The target is a DUF402 domain-containing protein from Actinoplanes.

Target sequence: MKPSIFAPGATVVRRDVLDGRVWGVTAHRALDDDGDRLTLVSWPGVVTYALTSWIAWLRTGAEASREQSVPDLAAGRGELGEWVWRDTVVLSWVGLDPGFTVQRYLPVTGGPGHWKVNFEGPVTRTAFGIDTCDLLLDLVAEPDTLRWQWKDEDEYAQARRLGMITDAGHRRVEQARERAVAFVETRSGPLSQDWSTWQVPAEWPLPSLPPGALDRGAP

Starting binder sequence: MSYLEEIKKFKKVYKKLYKENKELFKELEKEGIYLGALFFAIESQYLGEGDPSAEPDIIKINYGLPPDINPRKMSVEEFEKVLKERLEKEKKK

Folding the sequences together gives this model.
């Protein structure tokens, strides 16, 4: 299969896939794509799909519902629901490292926002975007100082206990964690720039999901 | 002081209380009472991973807060006190 190169402004759909099952879907617009590295933006109003137990947490802060999402995901159960993204413009740099995507969260209502290094499985190009799997582990950093912390290590540990992340996958993540810390501490790539005033191009409409984006195995 | 360090203080208090009262949290959530909403409102104003303005009146009702209190401006000590008092109230039912 030939890799897809997405023109600036093209719709790019990220899907999170586990054992052939789609469990997360978000539409983005491409900012840049050189065939290896892909820069994306998504912003408030975009319709996403996620597990309904995760959505319950996003809506209310319901901790027990969030905790249920990891066992549901690991067991291949639960339903996808619709969640309209709010709060932040999200810039994503995919392909800077095979183990993670770097993201900048830009609040629309104020506040400093943050950097996020999201650990993920192998990224595969598809006809309408990329497929990967969020591994439920993040590094978060302050936008200016780059003081950083691990986030969601307890969910990662639970995903490991439930067999969602294999021993080989864990070793890959542990190596990627070392590279992520180095990436942040050296202010590499997009971390060397101030994105706090960046805005979505005014002429770009909200990205929307193409037909088949929720289908298992598509394309 | 870094705002990530501030969030960490709130998270430590919240996670400890959640772990100690896990079944009570589950029971209340089934009844539409979301004690985690207070921490979520604090965290999400910085991280943007949800709707931090969602249900502000429900937050005040669930915690019995006066209408002039802003949950997002609470100290970690006030947060702990409010959450502990509410959990003790629910245990006495």
């Amino acid at each position: 299969m030939k890799p897809s190169i997405f023109a600036p402004g093209a719709t790019v759909v990220r899907r999170d896939v586990l054992d052939g099952r789609v469990w997360g879907v978000t539409a983005h617009r491409a900012l840049d794509d050189d065939g290896d590295r892909l820069t994306l933006v998504s912003w408030p109003g975009v319709v996403t799909y996620a597990l309904t137990s995760w959505i319950a947490w996003l809506r209310t802060g319901a901790e027990a519902s969030r905790e249920q999402s990891v066992p549901d995901l690991a067991a291949g159960r639960g339903e996808l629901g619709e969640w309209v993204w709010r709060d932040t413009v999200v810039l994503s740099w995919v392909g800077l490292d095979p183990g993670f995507t770097v993201q900048r969260y830009l609040p629309v209502t104020g506040g400093p926002g943050h950097w996020k290094v999201n650990f993920e499985g192998p990224v595969t190009r598809t006809a309408f975007g990329i497929d990967t799997c969020d591994l439920l582990l993040d590094l978060v950093a302050e936008p200016d100082t780059l003081r950083w912390q691990w986030k969601d290590e307890d969910e990662y540990a639970q995903a490991r206990r439930l067999g969602m992340i294999t021993d080989a996958g864990h070793r890959r993540v542990e190596q990627a964690r070392e590279r992520a810390v180095a990436f942040v501490e050296t202010r590499s790539g997009p971390l060397s720039q101030d994105w706090s005033t960046w805005q979505v191009p005014a002429e770009w409409p909200l990205p929307s999901l193409p037909p088949g984006a929720l289908d298992r195995g598509a394309p | 002081m870094s705002y990530l360090e501030e969030i960490k203080k709130f998270k430590k208090v919240y996670k400890k209380l959640y772990k100690e009262n896990k079944e009570l949290f589950k029971e209340l959530e089934k009844e539409g009472i979301y004690l985690g909403a207070l921490f979520f409102a604090i965290e999400s104003q910085y991280l943007g991973e949800g709707d931090p303005s969602a249900e502000p009146d429900i937050i005040k009702i669930n915690y019995g807060l006066p209408p002039d209190i802003n949950p997002r401006k609470m100290s970690v000590e006030e947060f702990e006190k409010v959450l502990k008092e509410r959990l003790e109230k629910e245990k006495k039912k």

All structures and effects on binding described here are computed predictions, not measurements.

What happens with Y34E and D51T? Both are binder loop positions: Y34 rests on target T60 and A62, while D51 forms a salt bridge with target R86 and lies near the like-charged D87.

Prediction: The calculation strongly disfavors this mutant and finds no reliable binding mode, so the starting binder remains the parent sequence. Losing either the ring or the salt bridge could be responsible.

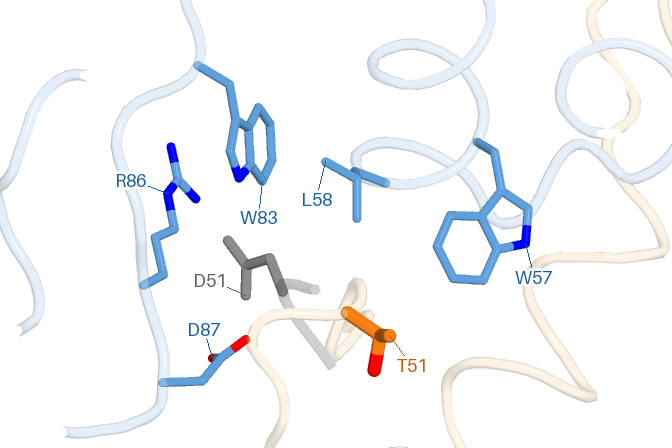
D51T overlaid on the parent's pose near target W57, L58, W83, R86 and D87, with the old side chain gray, the new one orange and target residues blue. Only one of the repeated predictions is pictured each time, with dashes for its possible hydrogen bonds; the text follows the consensus of the predictions, so the two can differ.

How does Y14W fare, enlarging a ring in the binder's first helix that lies against target E63?

Prediction: It is heavily disfavored, and the binder cannot be placed with confidence. The bulkier indole may not fit where tyrosine does.

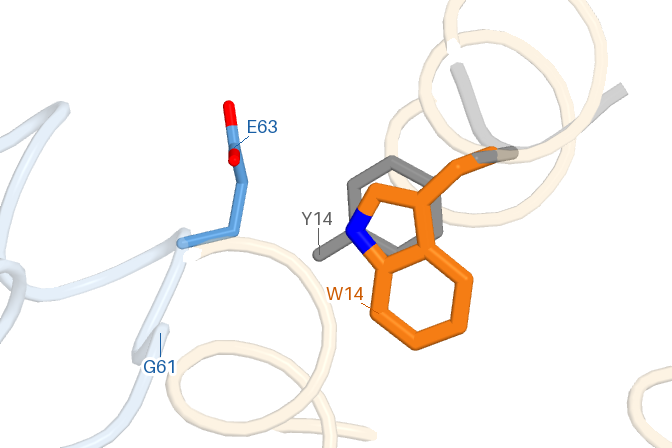
Y14W overlaid on the parent's pose, with target G61 and E63.

What about L4E, Y18W, L47K and P52E together? In the binder's first helix, L4 contacts target V140, A141 and E142, and Y18 hydrogen-bonds to target E67. Its second helix sets L47 against target H114 and K151, and loop residue P52 grazes target D87.

Prediction: This mutant is also strongly disfavored, with no dependable complex. Charging two packed leucines is a plausible cause, though no substitution is isolated.

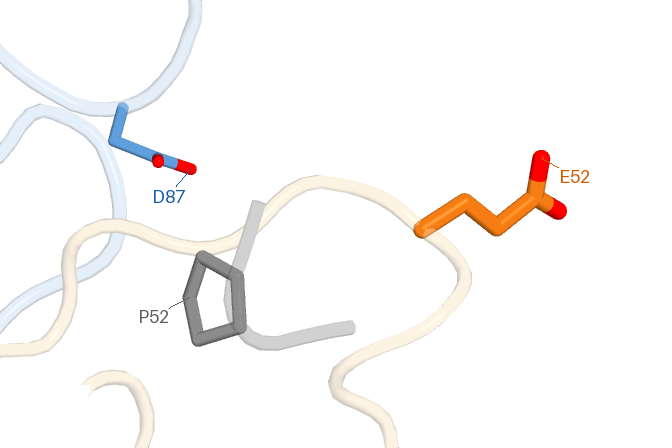
P52E overlaid on the parent's pose, with target D87.

What do F40L and S53A do? F40, in the binder's second helix, lies against target W57, L58 and G61, while loop residue S53 has no consistent partner.

Prediction: The calculation favors the pair, and both enter the parent sequence. L40 keeps the same neighbors, and A53 brushes target L58, R59 and T60. This hydrophobic patch apparently needs no aromatic ring at position 40, although either substitution could supply the gain.

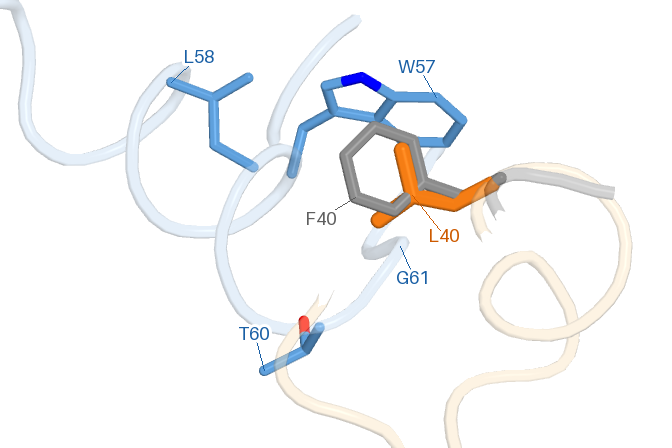
F40L with target W57, L58, T60 and G61.

Binder loop residue P52 now lightly touches target L58, R59 and D87. What follows from P52F?

Prediction: This substitution is favored and carried forward. F52 lies against target R86, binder E49 gains contact with target W85, and the backbone of binder G50 hydrogen-bonds to target W83. Salt bridges from binder E49 and D51 to target K151 and R86, respectively, are lost. Exchanging rigid proline for a broad ring may let the loop settle into a fit that outweighs those losses.

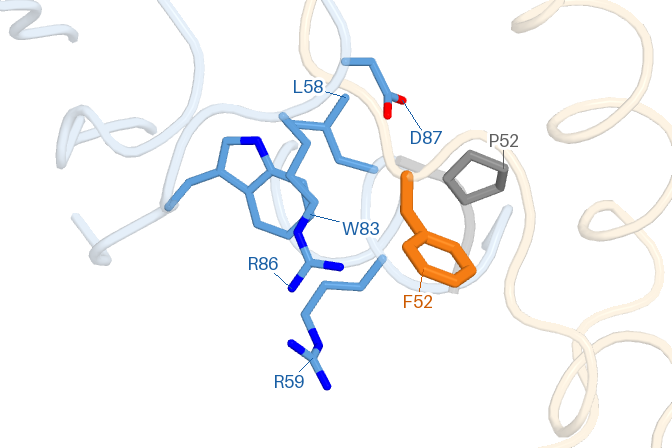
P52F with target L58, R59, W83, R86 and D87.

Where do L4H and Y46F lead? Binder L4 sits among target V140, A141, E142, W148 and Q149, and Y46, in the second helix, rests on target P112.

Prediction: The mutant is sharply disfavored, and its placement is uncertain. Polar histidine may suit the leucine's site poorly, but the missing tyrosine hydroxyl could also matter.

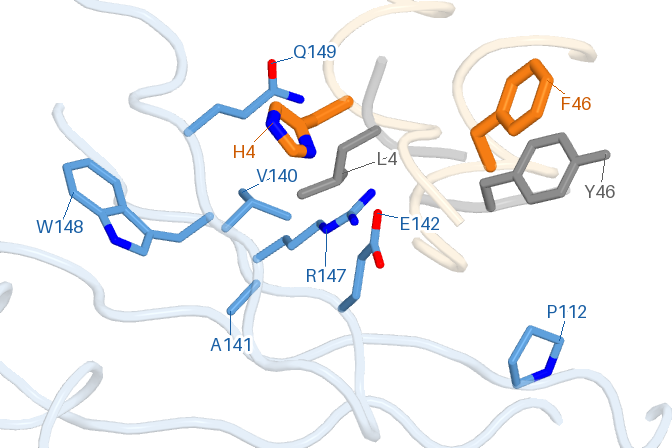
L4H and Y46F with target P112, V140, A141, E142, R147, W148 and Q149.

How about S2R, Y3M, Y14K and L47R? Near the binder's N-terminus, S2 hydrogen-bonds to target E142, while Y3 lies on target P112 and bonds to the G113 backbone. Binder Y14 hydrogen-bonds to target E63, and L47 contacts target H114, V140 and K151.

Prediction: The calculation strongly disfavors the set and yields no trustworthy arrangement. With so many contacting side chains replaced, none can be singled out.

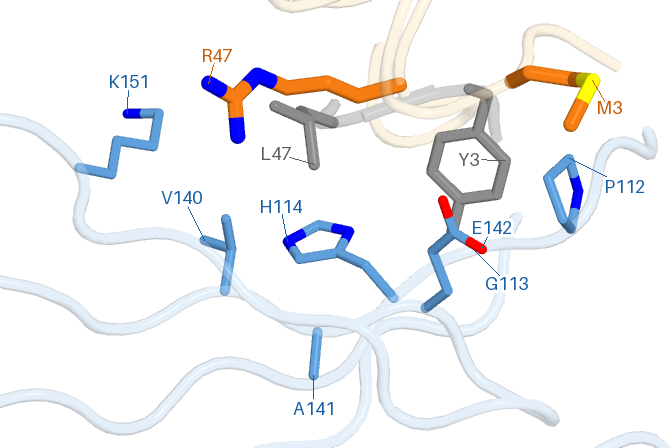
Y3M and L47R overlaid on the parent's pose, with target P112, G113, H114, V140, A141, E142 and K151.

What comes of K15P, E49A, G50S and F52L? K15, in the binder's first helix, pairs with target E63. In the binder's loop, E49 forms a salt bridge with target K116, G50 bonds through its backbone to target W83, and F52 leans on target R86.

Prediction: This combination is heavily disfavored, leaving no convincing complex. Proline could disrupt the helix, and the loop substitutions remove a charge pair and some flexibility, so several causes are possible.

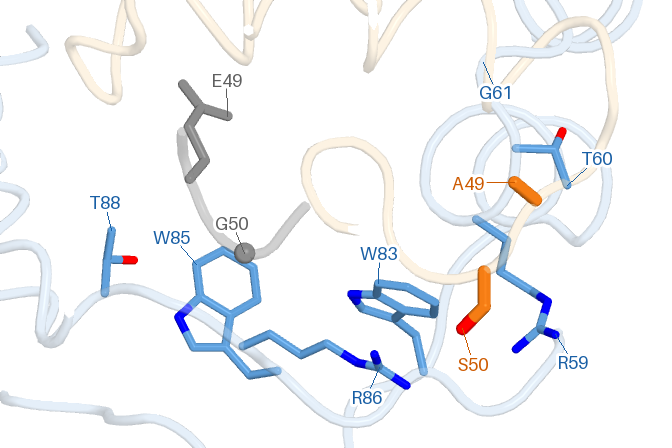
E49A and G50S overlaid on the parent's pose, with target R59, T60, G61, W83, W85, R86 and T88.

What does L47R do alone, replacing the binder leucine that meets target H114, V140 and K151?

Prediction: By itself it is strongly disfavored. R47 makes a backbone hydrogen bond to target H114, but loses V140 and brings a positive charge close to K151. Farther off, binder K26 and E29 lose contact with target A64. Charge repulsion and poorer hydrophobic packing probably both contribute.

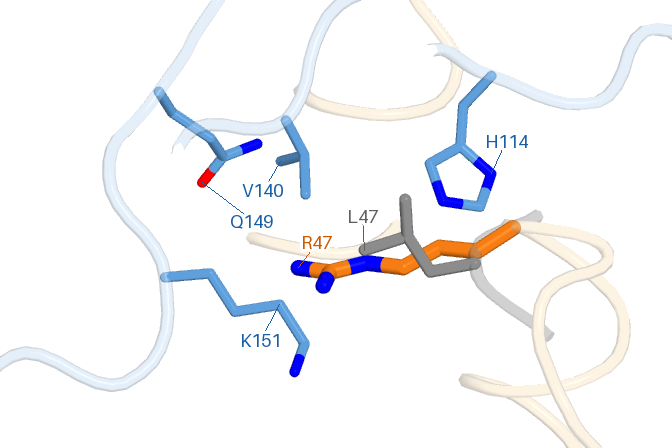
L47R with target H114, V140, Q149 and K151.

And if L47S replaces that same leucine, while K15R changes the binder lysine paired with target E63?

Prediction: The calculation disfavors this mutant by a wide margin. S47 only skims target Y105 and H114, and R15 pairs with target D154 instead. Serine and arginine at position 47 both give up target V140, suggesting that leucine's nonpolar bulk matters, although K15R may share the cost here.

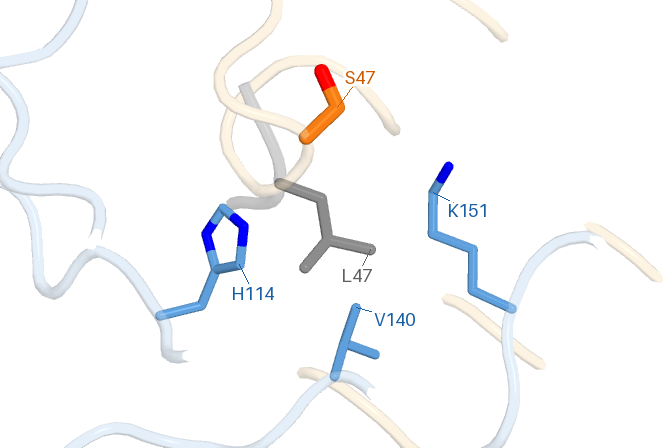
L47S with target H114, V140 and K151.

What is the effect of I69V, which shortens a binder loop residue with no consistent target contact?

Prediction: It is disfavored. V69 likewise stays off the target, while binder E49 loses its contact with target W85. An indirect effect on loop shape is possible, but the contacts offer no clear explanation.

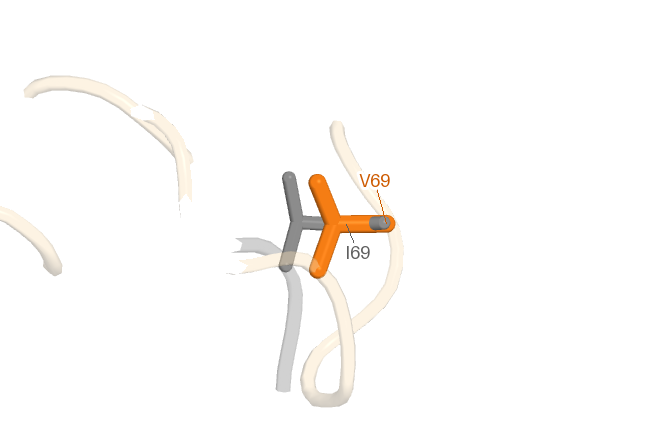
I69V, with the parent binder overlaid on the mutant's pose.

How do F10I, Q45Y, D51N and A54V fare together? Binder F10, in the first helix, and A54, in the loop, have no regular target partners. Q45, in the second helix, grazes target P112, and loop residue D51 now rests on target L58.

Prediction: The mutant is favored by the calculation and becomes the parent sequence. Y45 lies over target G110 and G111, hydrogen-bonding to the G111 backbone, and V54 reaches target T60. N51 stays on target L58, and I10 makes no lasting contact. Glycines leave backbone accessible to a flat ring, so the added packing may help, but no single substitution can take the credit.

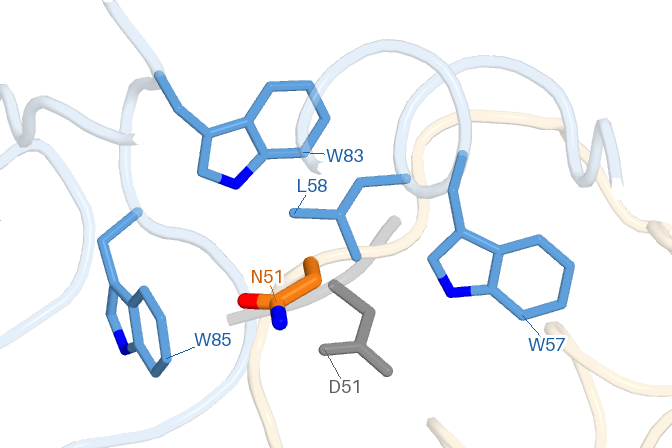
D51N with target W57, L58, W83 and W85.

What happens with E6K and K26L, two positions in the binder's first helix that currently lack stable target contacts?

Prediction: The pair is disfavored. L26 reaches target A64 and K6 finds no partner, while binder L47 loses target V140. That loss, or the charge reversal at position 6, may outweigh the new contact.

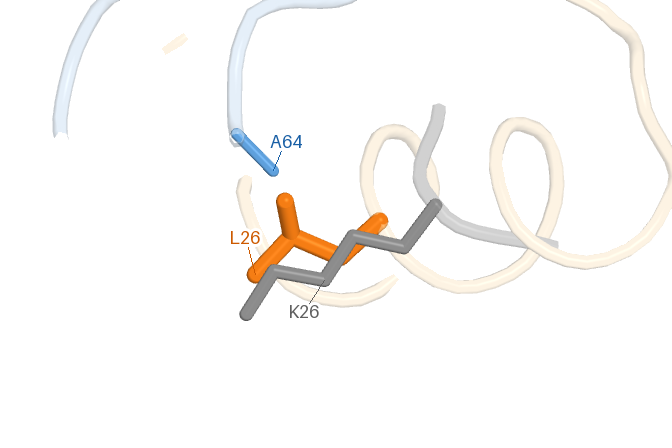
K26L with target A64.

What about Y14E, Y34L, E43D and A53T? Binder Y14 hydrogen-bonds to target E63, Y34 covers target T60 and A62, and E43, in the second helix, forms a salt bridge with target R66. Binder A53 lightly touches target L58, R59, W83 and R86.

Prediction: The calculation strongly disfavors them and cannot dock the mutant reliably. E14 might repel target E63, and the shorter D43 might fall short of target R66, but these effects cannot be separated from the others.

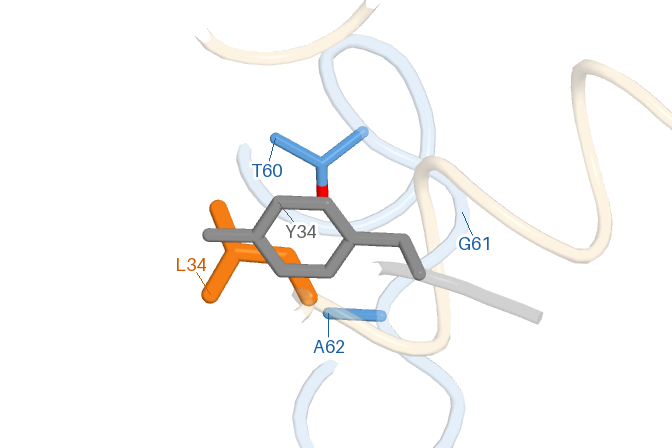
Y34L overlaid on the parent's pose, with target T60, G61 and A62.

Binder Y3, at the start of the first helix, lies against target P112 and E142 and hydrogen-bonds to the G113 backbone. What does Y3Q do?

Prediction: This single substitution is heavily disfavored, and no well-defined complex emerges. Glutamine can still form hydrogen bonds, so the site probably depends on tyrosine's ring and reach.

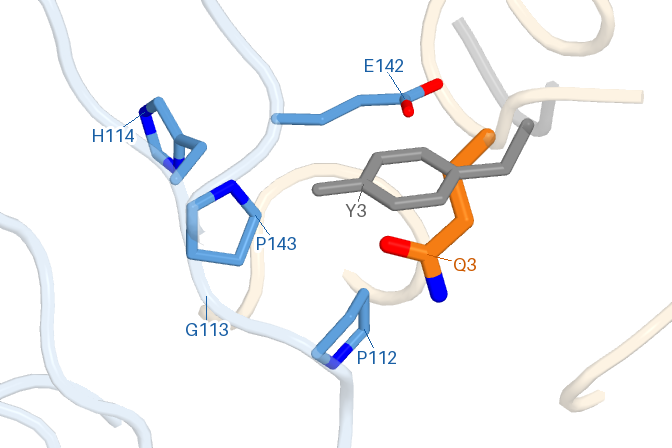
Y3Q overlaid on the parent's pose, with target P112, G113, H114, E142 and P143.

How does K92E fare, reversing a charge in the binder's fourth helix that has no regular target partner?

Prediction: It is neither favored nor disfavored to any clear degree, and the parent sequence stands. E92 also stays off the target, which probably explains the indifference.

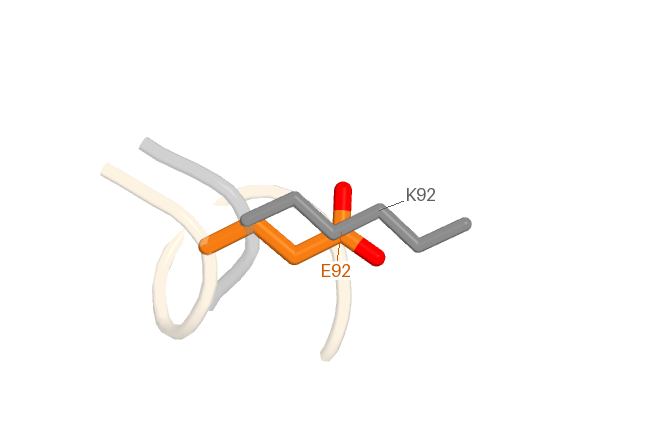
K92E on the binder.

What follows from V13I and L87I, in the binder's first and fourth helices, where neither residue consistently touches the target?

Prediction: The calculation is essentially neutral, and the pair is not adopted. Neither isoleucine gains a contact, and such conservative exchanges presumably preserve the fold.

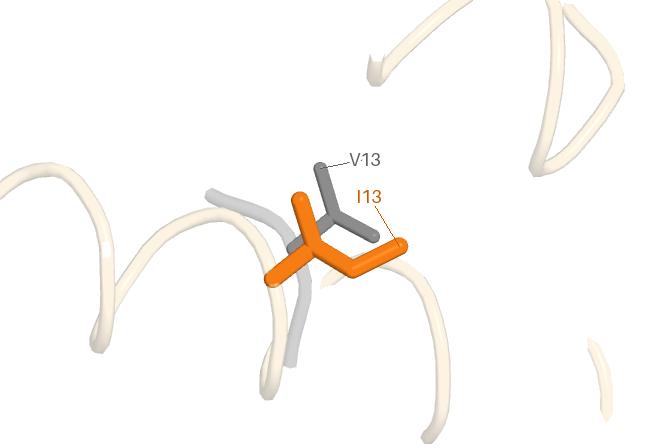
V13I and L87I on the binder.

The best design overall carries F10I, F40L, Q45Y, D51N, P52F, S53A and A54V. The calculation strongly favors it over the start and models its interface with confidence.

Final binder sequence: MSYLEEIKKIKKVYKKLYKENKELFKELEKEGIYLGALFLAIESYYLGEGNFAVEPDIIKINYGLPPDINPRKMSVEEFEKVLKERLEKEKKK

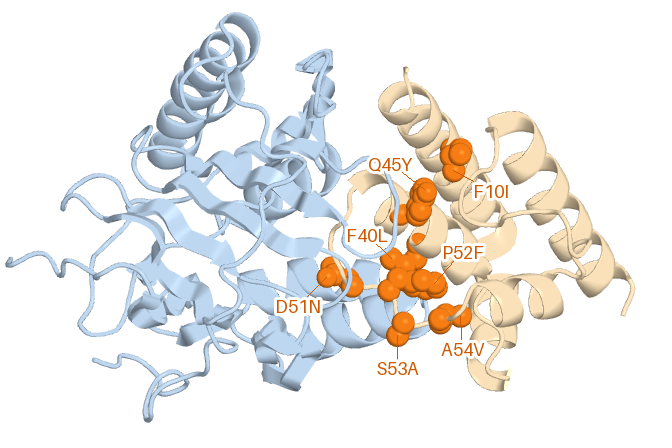
The final complex, with the target pale blue, the binder pale orange and side chains that differ from the start as orange spheres.

What, then, does this target want from a binder? Single substitutions give the clearest evidence. The predictions favor tyrosine at binder position 3 against target P112 and E142, tyrosine at 14 beside target E63, leucine at 47 among target H114, V140 and K151, and phenylalanine over proline at 52 beside target R86.

Less directly, combined substitutions support leucine at binder position 4 by target V140, tyrosine at 34 and valine at 54 on target T60, leucine at 40 on target W57 and L58, and tyrosine at 45 over target G110 and G111. The modelled interface also pairs charges: binder K11, K15 and K22 meet target D152/D154, E63 and E67, respectively, while binder E43 and E49 meet target R66 and K116.

The predictions argue against glutamine at binder position 3, tryptophan at 14, arginine at 47 and, more tentatively, other polar replacements for L4 or L47. They also favor keeping I69, even though it makes no direct contact with the target.